# Side-chain replacements in a minibinder against a GspG domain

The target was a type II secretion system protein GspG C-terminal domain-containing protein from Bacteria division TA06, possibly represented here by a single domain. The site was a mostly helical surface bearing acidic, hydrophobic and basic side chains.

Target sequence: MHTPMARLTMTVLLASFSLGILGCREAKQEREMVEEALDIMISMPEKTRVVADLAAIRREIELYRVHHNGSYPSSLKDLPLNLHYPDEYNYDPRTGKVSSTHYPTL

Starting 70-residue minibinder: SILKEYIKEMEEIAKNPEDAKLLKKELTKAYRELVKKVEKSGLSPEKKERLKKKFKKIFDFLMKLLDKKQ

A model of the two together, with the target as the first chain:
């Protein structure tokens, strides 16, 4: 059913295809690492401002608690804040916890 | 200009010494994590060294930018 020529041709084609796939995979991996690095670097100014905003919010919540018998503020609007991103934070007045929408693990 | 806008944004953060300190810290953490990812990758040793050198150049440039005095 198979001639020696047909088997050799199929083997050469498979080897060539496999080598092409391996080369594409390595180039793809390198490209993905460069893209990740660029995304991280481009996001640094925003992330830094969020870290600064969260630190300010947490400081003002603690000050509020000191002056209100341990009570949490009902809203972040009750605090004297000047945030870089005023609309990007979730606040739970039951627990006093604040998180960023874009960076929830900070 | 996207690069010009990014550099301008970095310089604006650098005007505040505490924010500059935060940005340097976050950049250093990110750089270290990127180097770790390169080292754990399946890339050839030559490509790993080339990527690490490229990332180091970018990191050094940004750290200098944040330390610039006028």
């Amino acid at each position: 059913m198979h001639t020696p020529m047909a088997r050799l041709t199929m083997t050469v084609l498979l080897a060539s295809f496999s080598l092409g796939i391996l080369g594409c995979r390595e180039a793809k991996q390198e490209r993905e690492m460069v893209e990740e690095a660029l995304d991280i670097m481009i996001s640094m100014p925003e992330k830094t401002r969020v870290v600064a905003d969260l630190a300010a919010i947490r400081r003002e919540i603690e000050l509020y608690r000191v002056h209100h018998n341990g009570s949490y503020p009902s809203s972040l609007k009750d605090l004297p804040l000047n945030l870089h991103y005023p609309d990007e934070y979730n606040y739970d007045p039951r627990t006093g916890k604040v998180s960023s929408t874009h960076y929830p693990t900070l | 200009s996207i690069l010009k806008e990014y550099i301008k944004e970095m310089e604006e953060i650098a005007k505040n010494p505490e924010d500059a300190k935060l940005l340097k810290k976050e950049l250093t953490k990110a750089y270290r994590e990127l180097v770790k990812k390169v080292e754990k990758s399946g890339l050839s040793p030559e490509k790993k060294e080339r990527l690490k050198k490229k990332f180091k150049k970018i990191f050094d440039f940004l750290m200098k930018l944040l330390d610039k005095k006028q």

All structures and changes in binding came from computation, not experiment. Each mutant was built on the baseline, the best design up to that point, and compared with it.

## Helix 2 and its neighbours

Lys37Ala, in binder helix 2, was predicted to be harmful. The lysine had rested against target Glu36 and formed a salt bridge with it, whereas alanine only grazed target Met33. Losing both charge and reach probably outweighed a new contact between binder Leu51 and Met33.

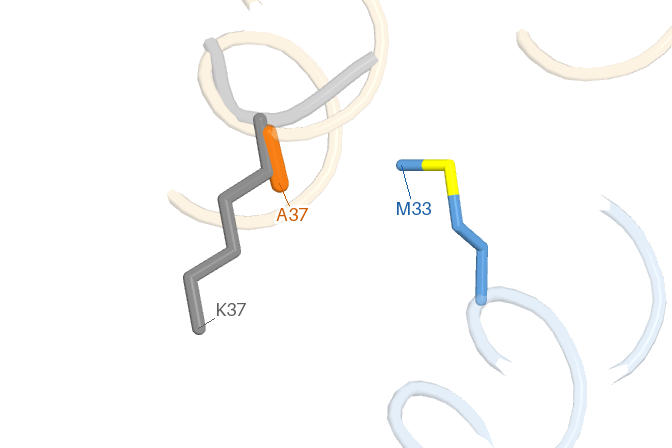
Lys37Ala near target Met33, with the old binder laid onto the new pose; in the close-ups, old side chains are gray, new ones orange and target residues blue. Dashes in these pictures mark polar contacts in a single prediction; only those that persist from model to model count as bonds in the text.

Tyr6Phe + Glu12Leu + Glu26Gly scored level with the baseline and was not kept. In helix 1, phenylalanine still met target Ile42 and Pro45 but lacked the hydroxyl for tyrosine's hydrogen bond to the Met41 backbone, and position 12 remained peripheral. Glycine removed the salt bridge from helix 2 to target Lys47. New contacts from binder Ile58 and Leu62 to Met41 may have offset these losses.

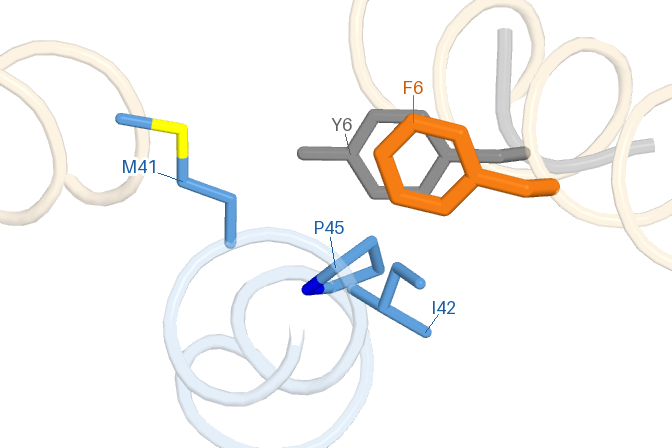
Tyr6Phe with target Met41, Ile42 and Pro45.

Glu26Leu was predicted to be helpful and became the baseline. It too gave up the salt bridge to target Lys47, but leucine settled against target Thr48, which binder Leu22 now also reached. An exposed ion pair competes with water, so covering this part of the target with a nonpolar side chain was plausibly worth more.

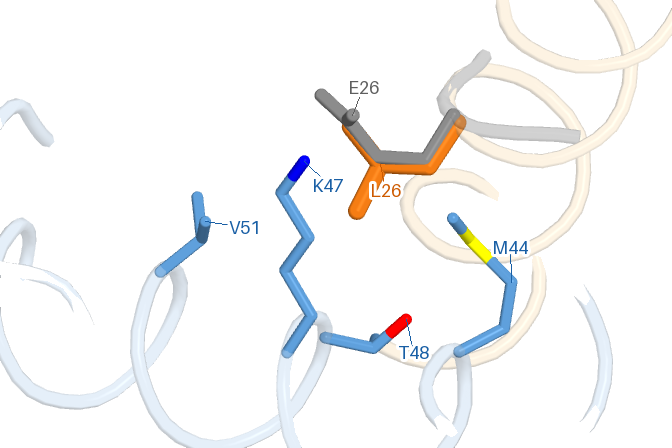
Glu26Leu with target Met44, Lys47, Thr48 and Val51.

## Helices 2 and 3 along the target helix

Leu27Ile + Arg50His + Leu51Phe scored below the baseline. Isoleucine preserved the contact with target Met44, and in helix 3 phenylalanine added target Val34 to Glu30 and Met33. Histidine, shorter than arginine and mostly uncharged, lost the salt bridge to Glu30, although binder Lys47 formed one instead. The cost could not be assigned to any one replacement.

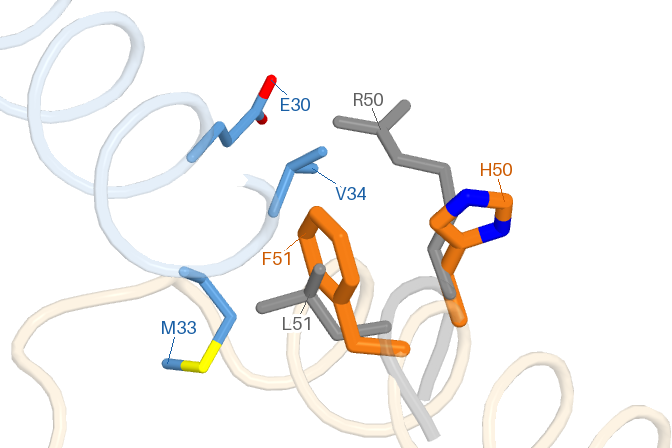
Leu51Phe and Arg50His with target Glu30, Met33 and Val34.

The prediction for Phe55Asn, also in helix 3, was harmful. The ring had lain against target Val34 and Ala37, while asparagine merely brushed Ala37 and Met41. A small polar amide seemed a poor cover for this hydrophobic patch.

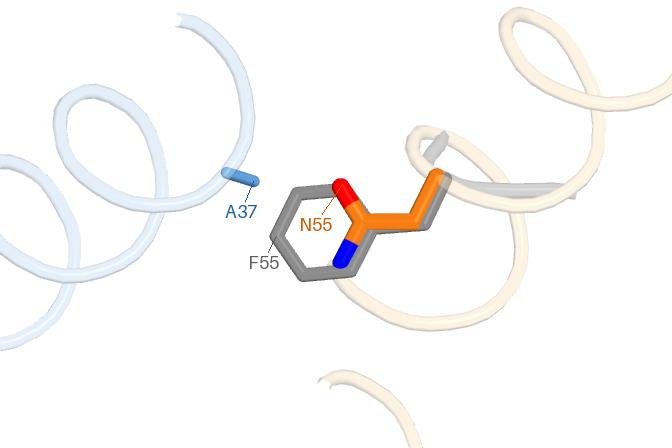
Phe55Asn near target Ala37, with the old binder laid onto the new pose.

Tyr31Phe appeared harmless in the prediction but was not adopted. Neither ring at this helix 2 position made lasting contact with the target, so the hydroxyl presumably had little to contribute there.

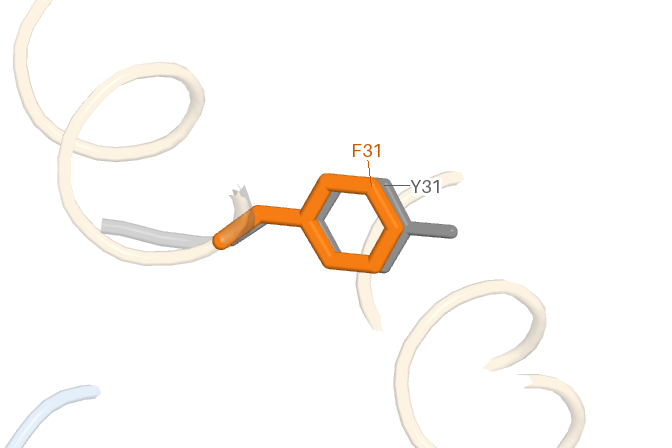
Tyr31Phe, with no target residue close enough to be drawn.

Leu27Trp likewise scored alongside the baseline, which was retained. Tryptophan spread from target Met44 onto Ile40 and Met41, while binder Val38 lost touch with Met33. There was evidently room for a large ring, but no net reward.

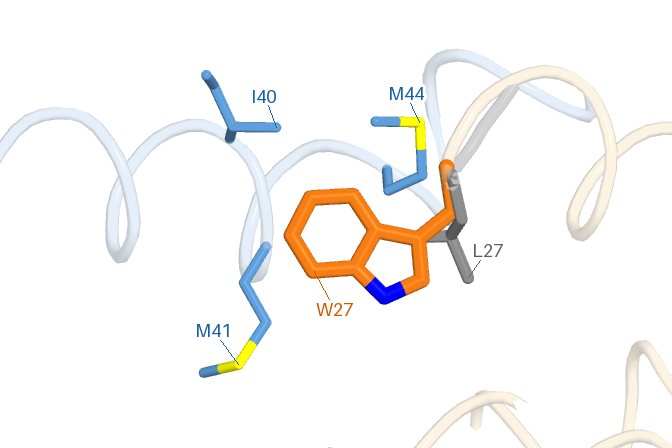
Leu27Trp with target Ile40, Met41 and Met44.

Leu26Ile was predicted to be harmful. Isoleucine reached target Met44 and Val51 as well as Thr48, so the contacts did not explain the decline. Its branching close to the backbone, which suits a helix less well than leucine's shape, was one possible cause.

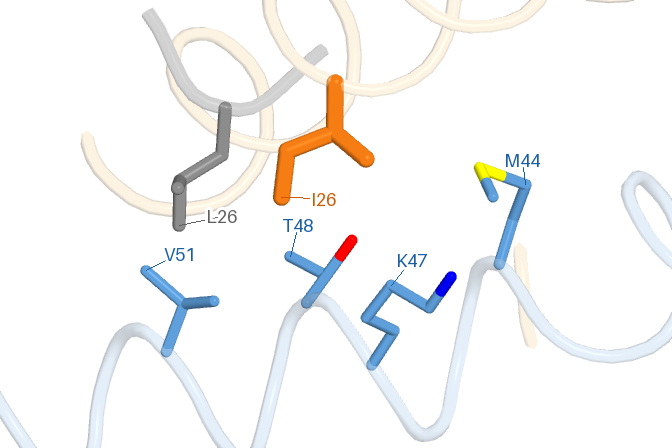
Leu26Ile with target Met44, Lys47, Thr48 and Val51.

Phe55Ala scored far below the baseline. The contacts with target Val34 and Ala37 vanished, and binder Leu51 came away from Met33. Since alanine is nonpolar yet fared badly, as asparagine had, this position seemed to need bulk to bridge the gap to the target.

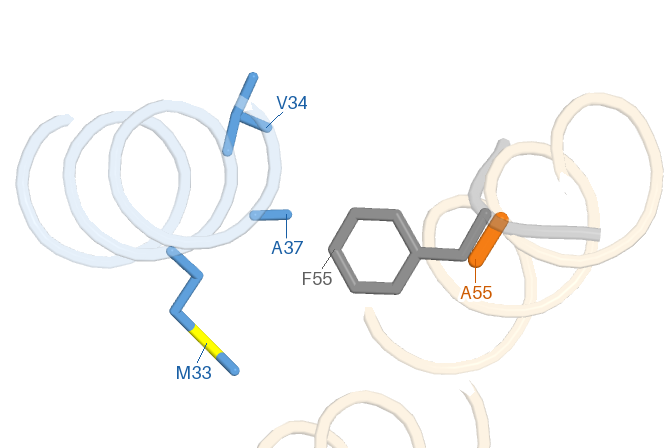
Phe55Ala with target Met33, Val34 and Ala37.

## The acidic patch and the binder loop

Lys47Arg, in binder helix 3, scored above the baseline and was carried forward. Lysine had only skimmed target Glu26 and Glu30. Arginine formed salt bridges with both and lay along them and Ala27, probably because its broad guanidinium group can engage two carboxylates a helical turn apart.

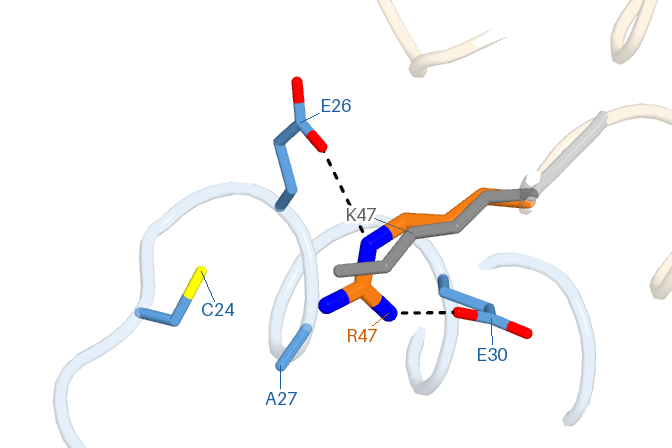
Lys47Arg with target Cys24, Glu26, Ala27 and Glu30, the old binder laid onto the new pose.

Ala30Phe + Val38Arg + Leu43Tyr was predicted to be severely harmful, and the mutant could not be placed reliably on the target. Previously, binder Ala30 had sat at the edge of target Ile40 and Met44, Val38 against Met33, and the loop residue Leu43 against Glu26 and Gln29. All three replacements added bulk, and one put a charge beside a methionine. Crowding was plausible, but its source could not be identified.

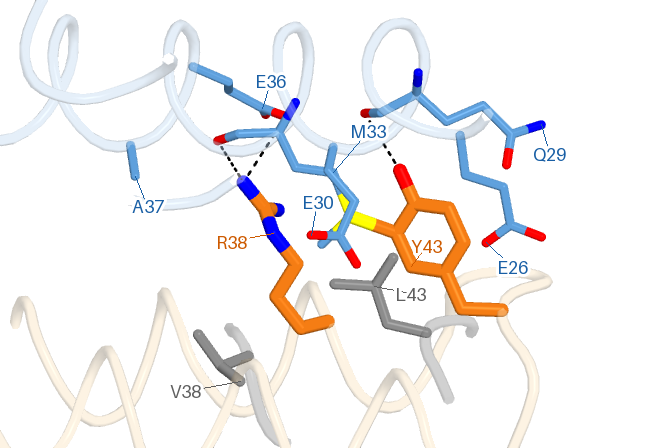
Leu43Tyr and Val38Arg with target Glu26, Gln29, Glu30, Met33, Glu36 and Ala37.

In the same loop, Ser44Ala was computed to be harmless and left the baseline in place. Serine had scarcely reached target Glu26, whereas alanine formed a backbone hydrogen bond with it. That bond required no particular side chain and brought no evident gain.

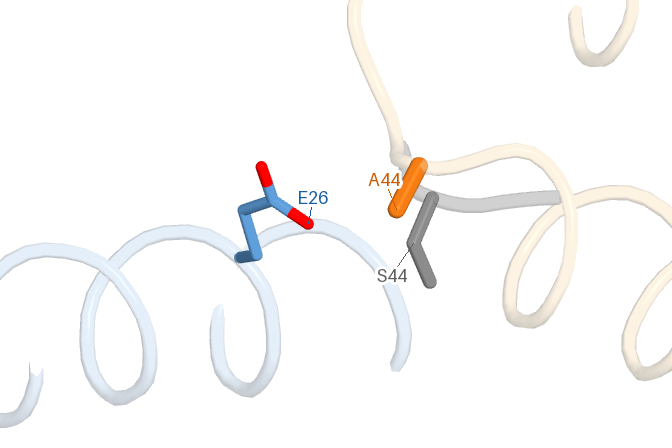
Ser44Ala with target Glu26.

## The methionine-rich surface and its borders

Ile2Glu + Asp19Leu + Leu23Met was predicted to be helpful, and all three replacements entered the baseline. Position 2 stayed clear of the target. In helix 2, Leu19 rested on target His84, which aspartate had hardly reached, and Met23 added Pro45 to the existing contacts with Met44 and Thr48. Binder Leu26 also gained Met44 and Val51, though binder Met10 left Pro45. Broader nonpolar coverage was a likely explanation, but no replacement was tested alone.

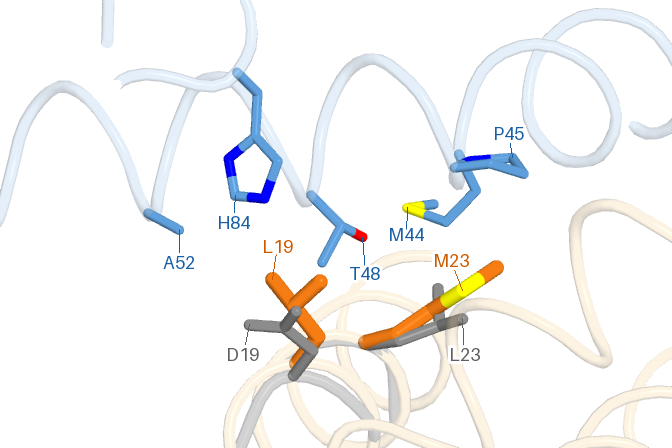
Leu23Met and Asp19Leu with target Met44, Pro45, Thr48, Ala52 and His84.

Tyr6Phe + Leu22Ile + Arg47Lys scored about even with the baseline and was set aside. Phenylalanine again lost the hydrogen bond to target Met41, and isoleucine kept leucine's contacts with Thr48, Val51 and Ala52. Lysine held both salt bridges this time, although it covered less of the acidic patch and binder Arg50 lost its bridge to Glu30. Arginine's advantage may thus have depended on context, or its loss was masked by gains such as a new salt bridge from binder Glu12 to target Arg49.

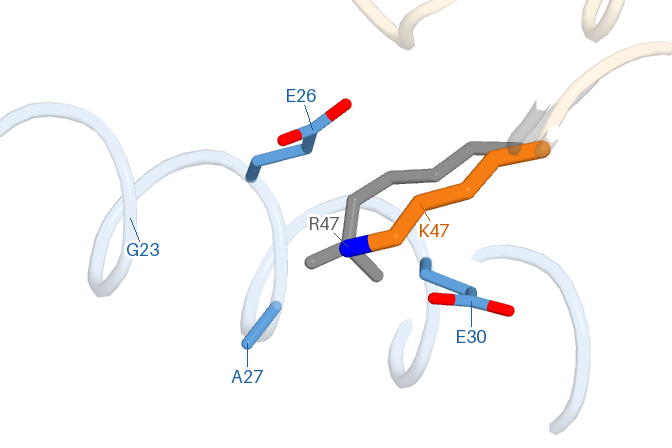
Arg47Lys with target Gly23, Glu26, Ala27 and Glu30.

Leu62Tyr, in helix 3, was harmless by prediction and was not retained. Either side chain lay against target Met41. Binder Ile58 gained contact with that methionine as Tyr6 lost its side-chain contact, suggesting that coverage was mainly redistributed.

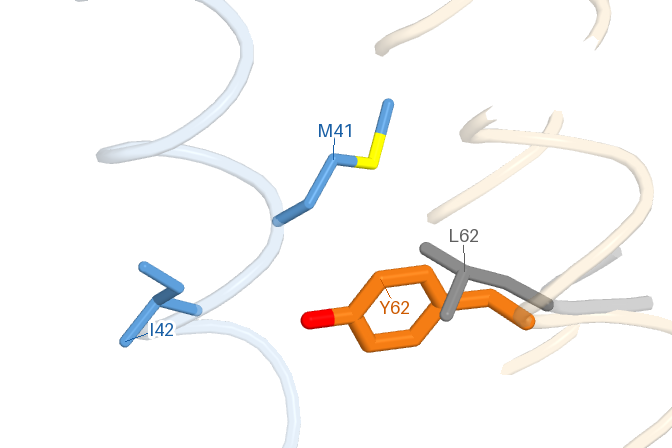
Leu62Tyr with target Met41 and Ile42.

Tyr6Met + Leu27Phe + Leu34Met scored neither clearly above nor below the baseline, which stood. Methionine at position 6 covered target Met41, Ile42 and Pro45 without the hydrogen bond, and Phe27 kept Met41 and Met44. Binder Met34 held Ile40 while exchanging Ala37 for Met33 and Glu36. This surface appeared to accept several hydrophobic shapes.

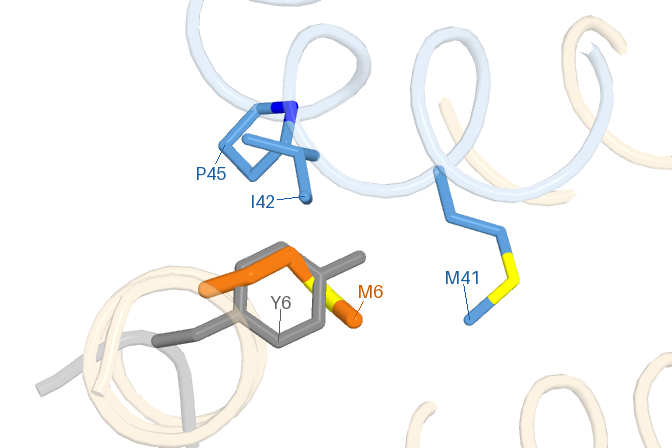
Tyr6Met with target Met41, Ile42 and Pro45.

Ala30Glu, in helix 2, was predicted to be harmless, and the baseline was again unchanged. Where alanine had made only slight contact, glutamate leaned on target Ile40 and formed a salt bridge with target Lys47. The cost of partly shielding a charge from water may have cancelled the benefit.

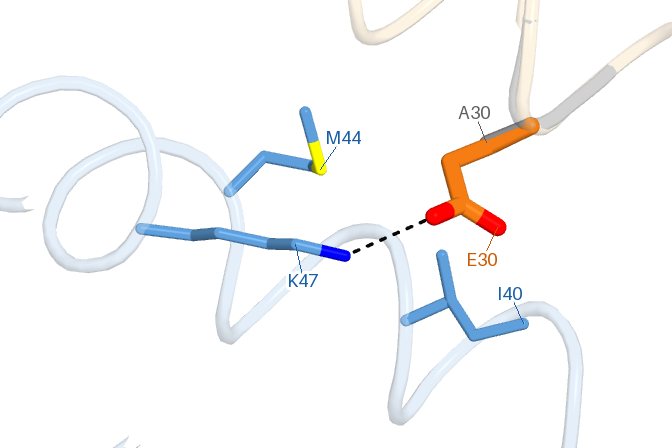
Ala30Glu with target Ile40, Met44 and Lys47.

## The interface as a whole

The best design carried Ile2Glu + Asp19Leu + Leu23Met + Glu26Leu + Lys47Arg. Its predicted binding was far better than that of the starting design, and its interface was modelled with confidence.

Final sequence: SELKEYIKEMEEIAKNPELAKLMKKLLTKAYRELVKKVEKSGLSPERKERLKKKFKKIFDFLMKLLDKKQ

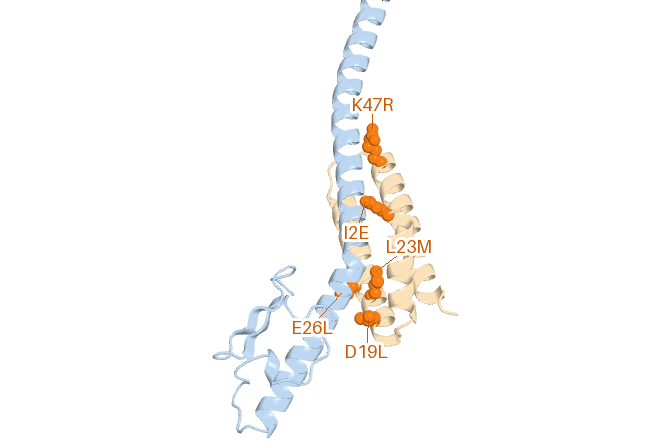
The final complex, with the target pale blue, the binder pale orange and side chains that differ from the start shown as orange spheres.

The predictions favored a long nonpolar face bordered by positive charges. Binder position 55 needed a large hydrophobic side chain, here phenylalanine, over target Val34 and Ala37. Position 26 did best with leucine against target Met44, Thr48 and Val51, flanked by Leu22 and by Leu19 and Met23, whose support came only from a combined mutant. Positions 6, 27 and 62 covered the surface around target Met41 and tolerated other bulky, largely nonpolar residues.

Among charged contacts, the predictions favored lysine at binder position 37 opposite target Glu36, and a basic residue at 47, with arginine preferred when tested alone, opposite Glu26 and Glu30. Binder Arg50 also paired with Glu30, whereas salt bridges to target Lys47 offered no evident advantage. The changes to avoid were small or polar residues at 55, isoleucine at 26, alanine at 37, the combination Leu27Ile + Arg50His + Leu51Phe, and simultaneous enlargement of positions 30, 38 and 43.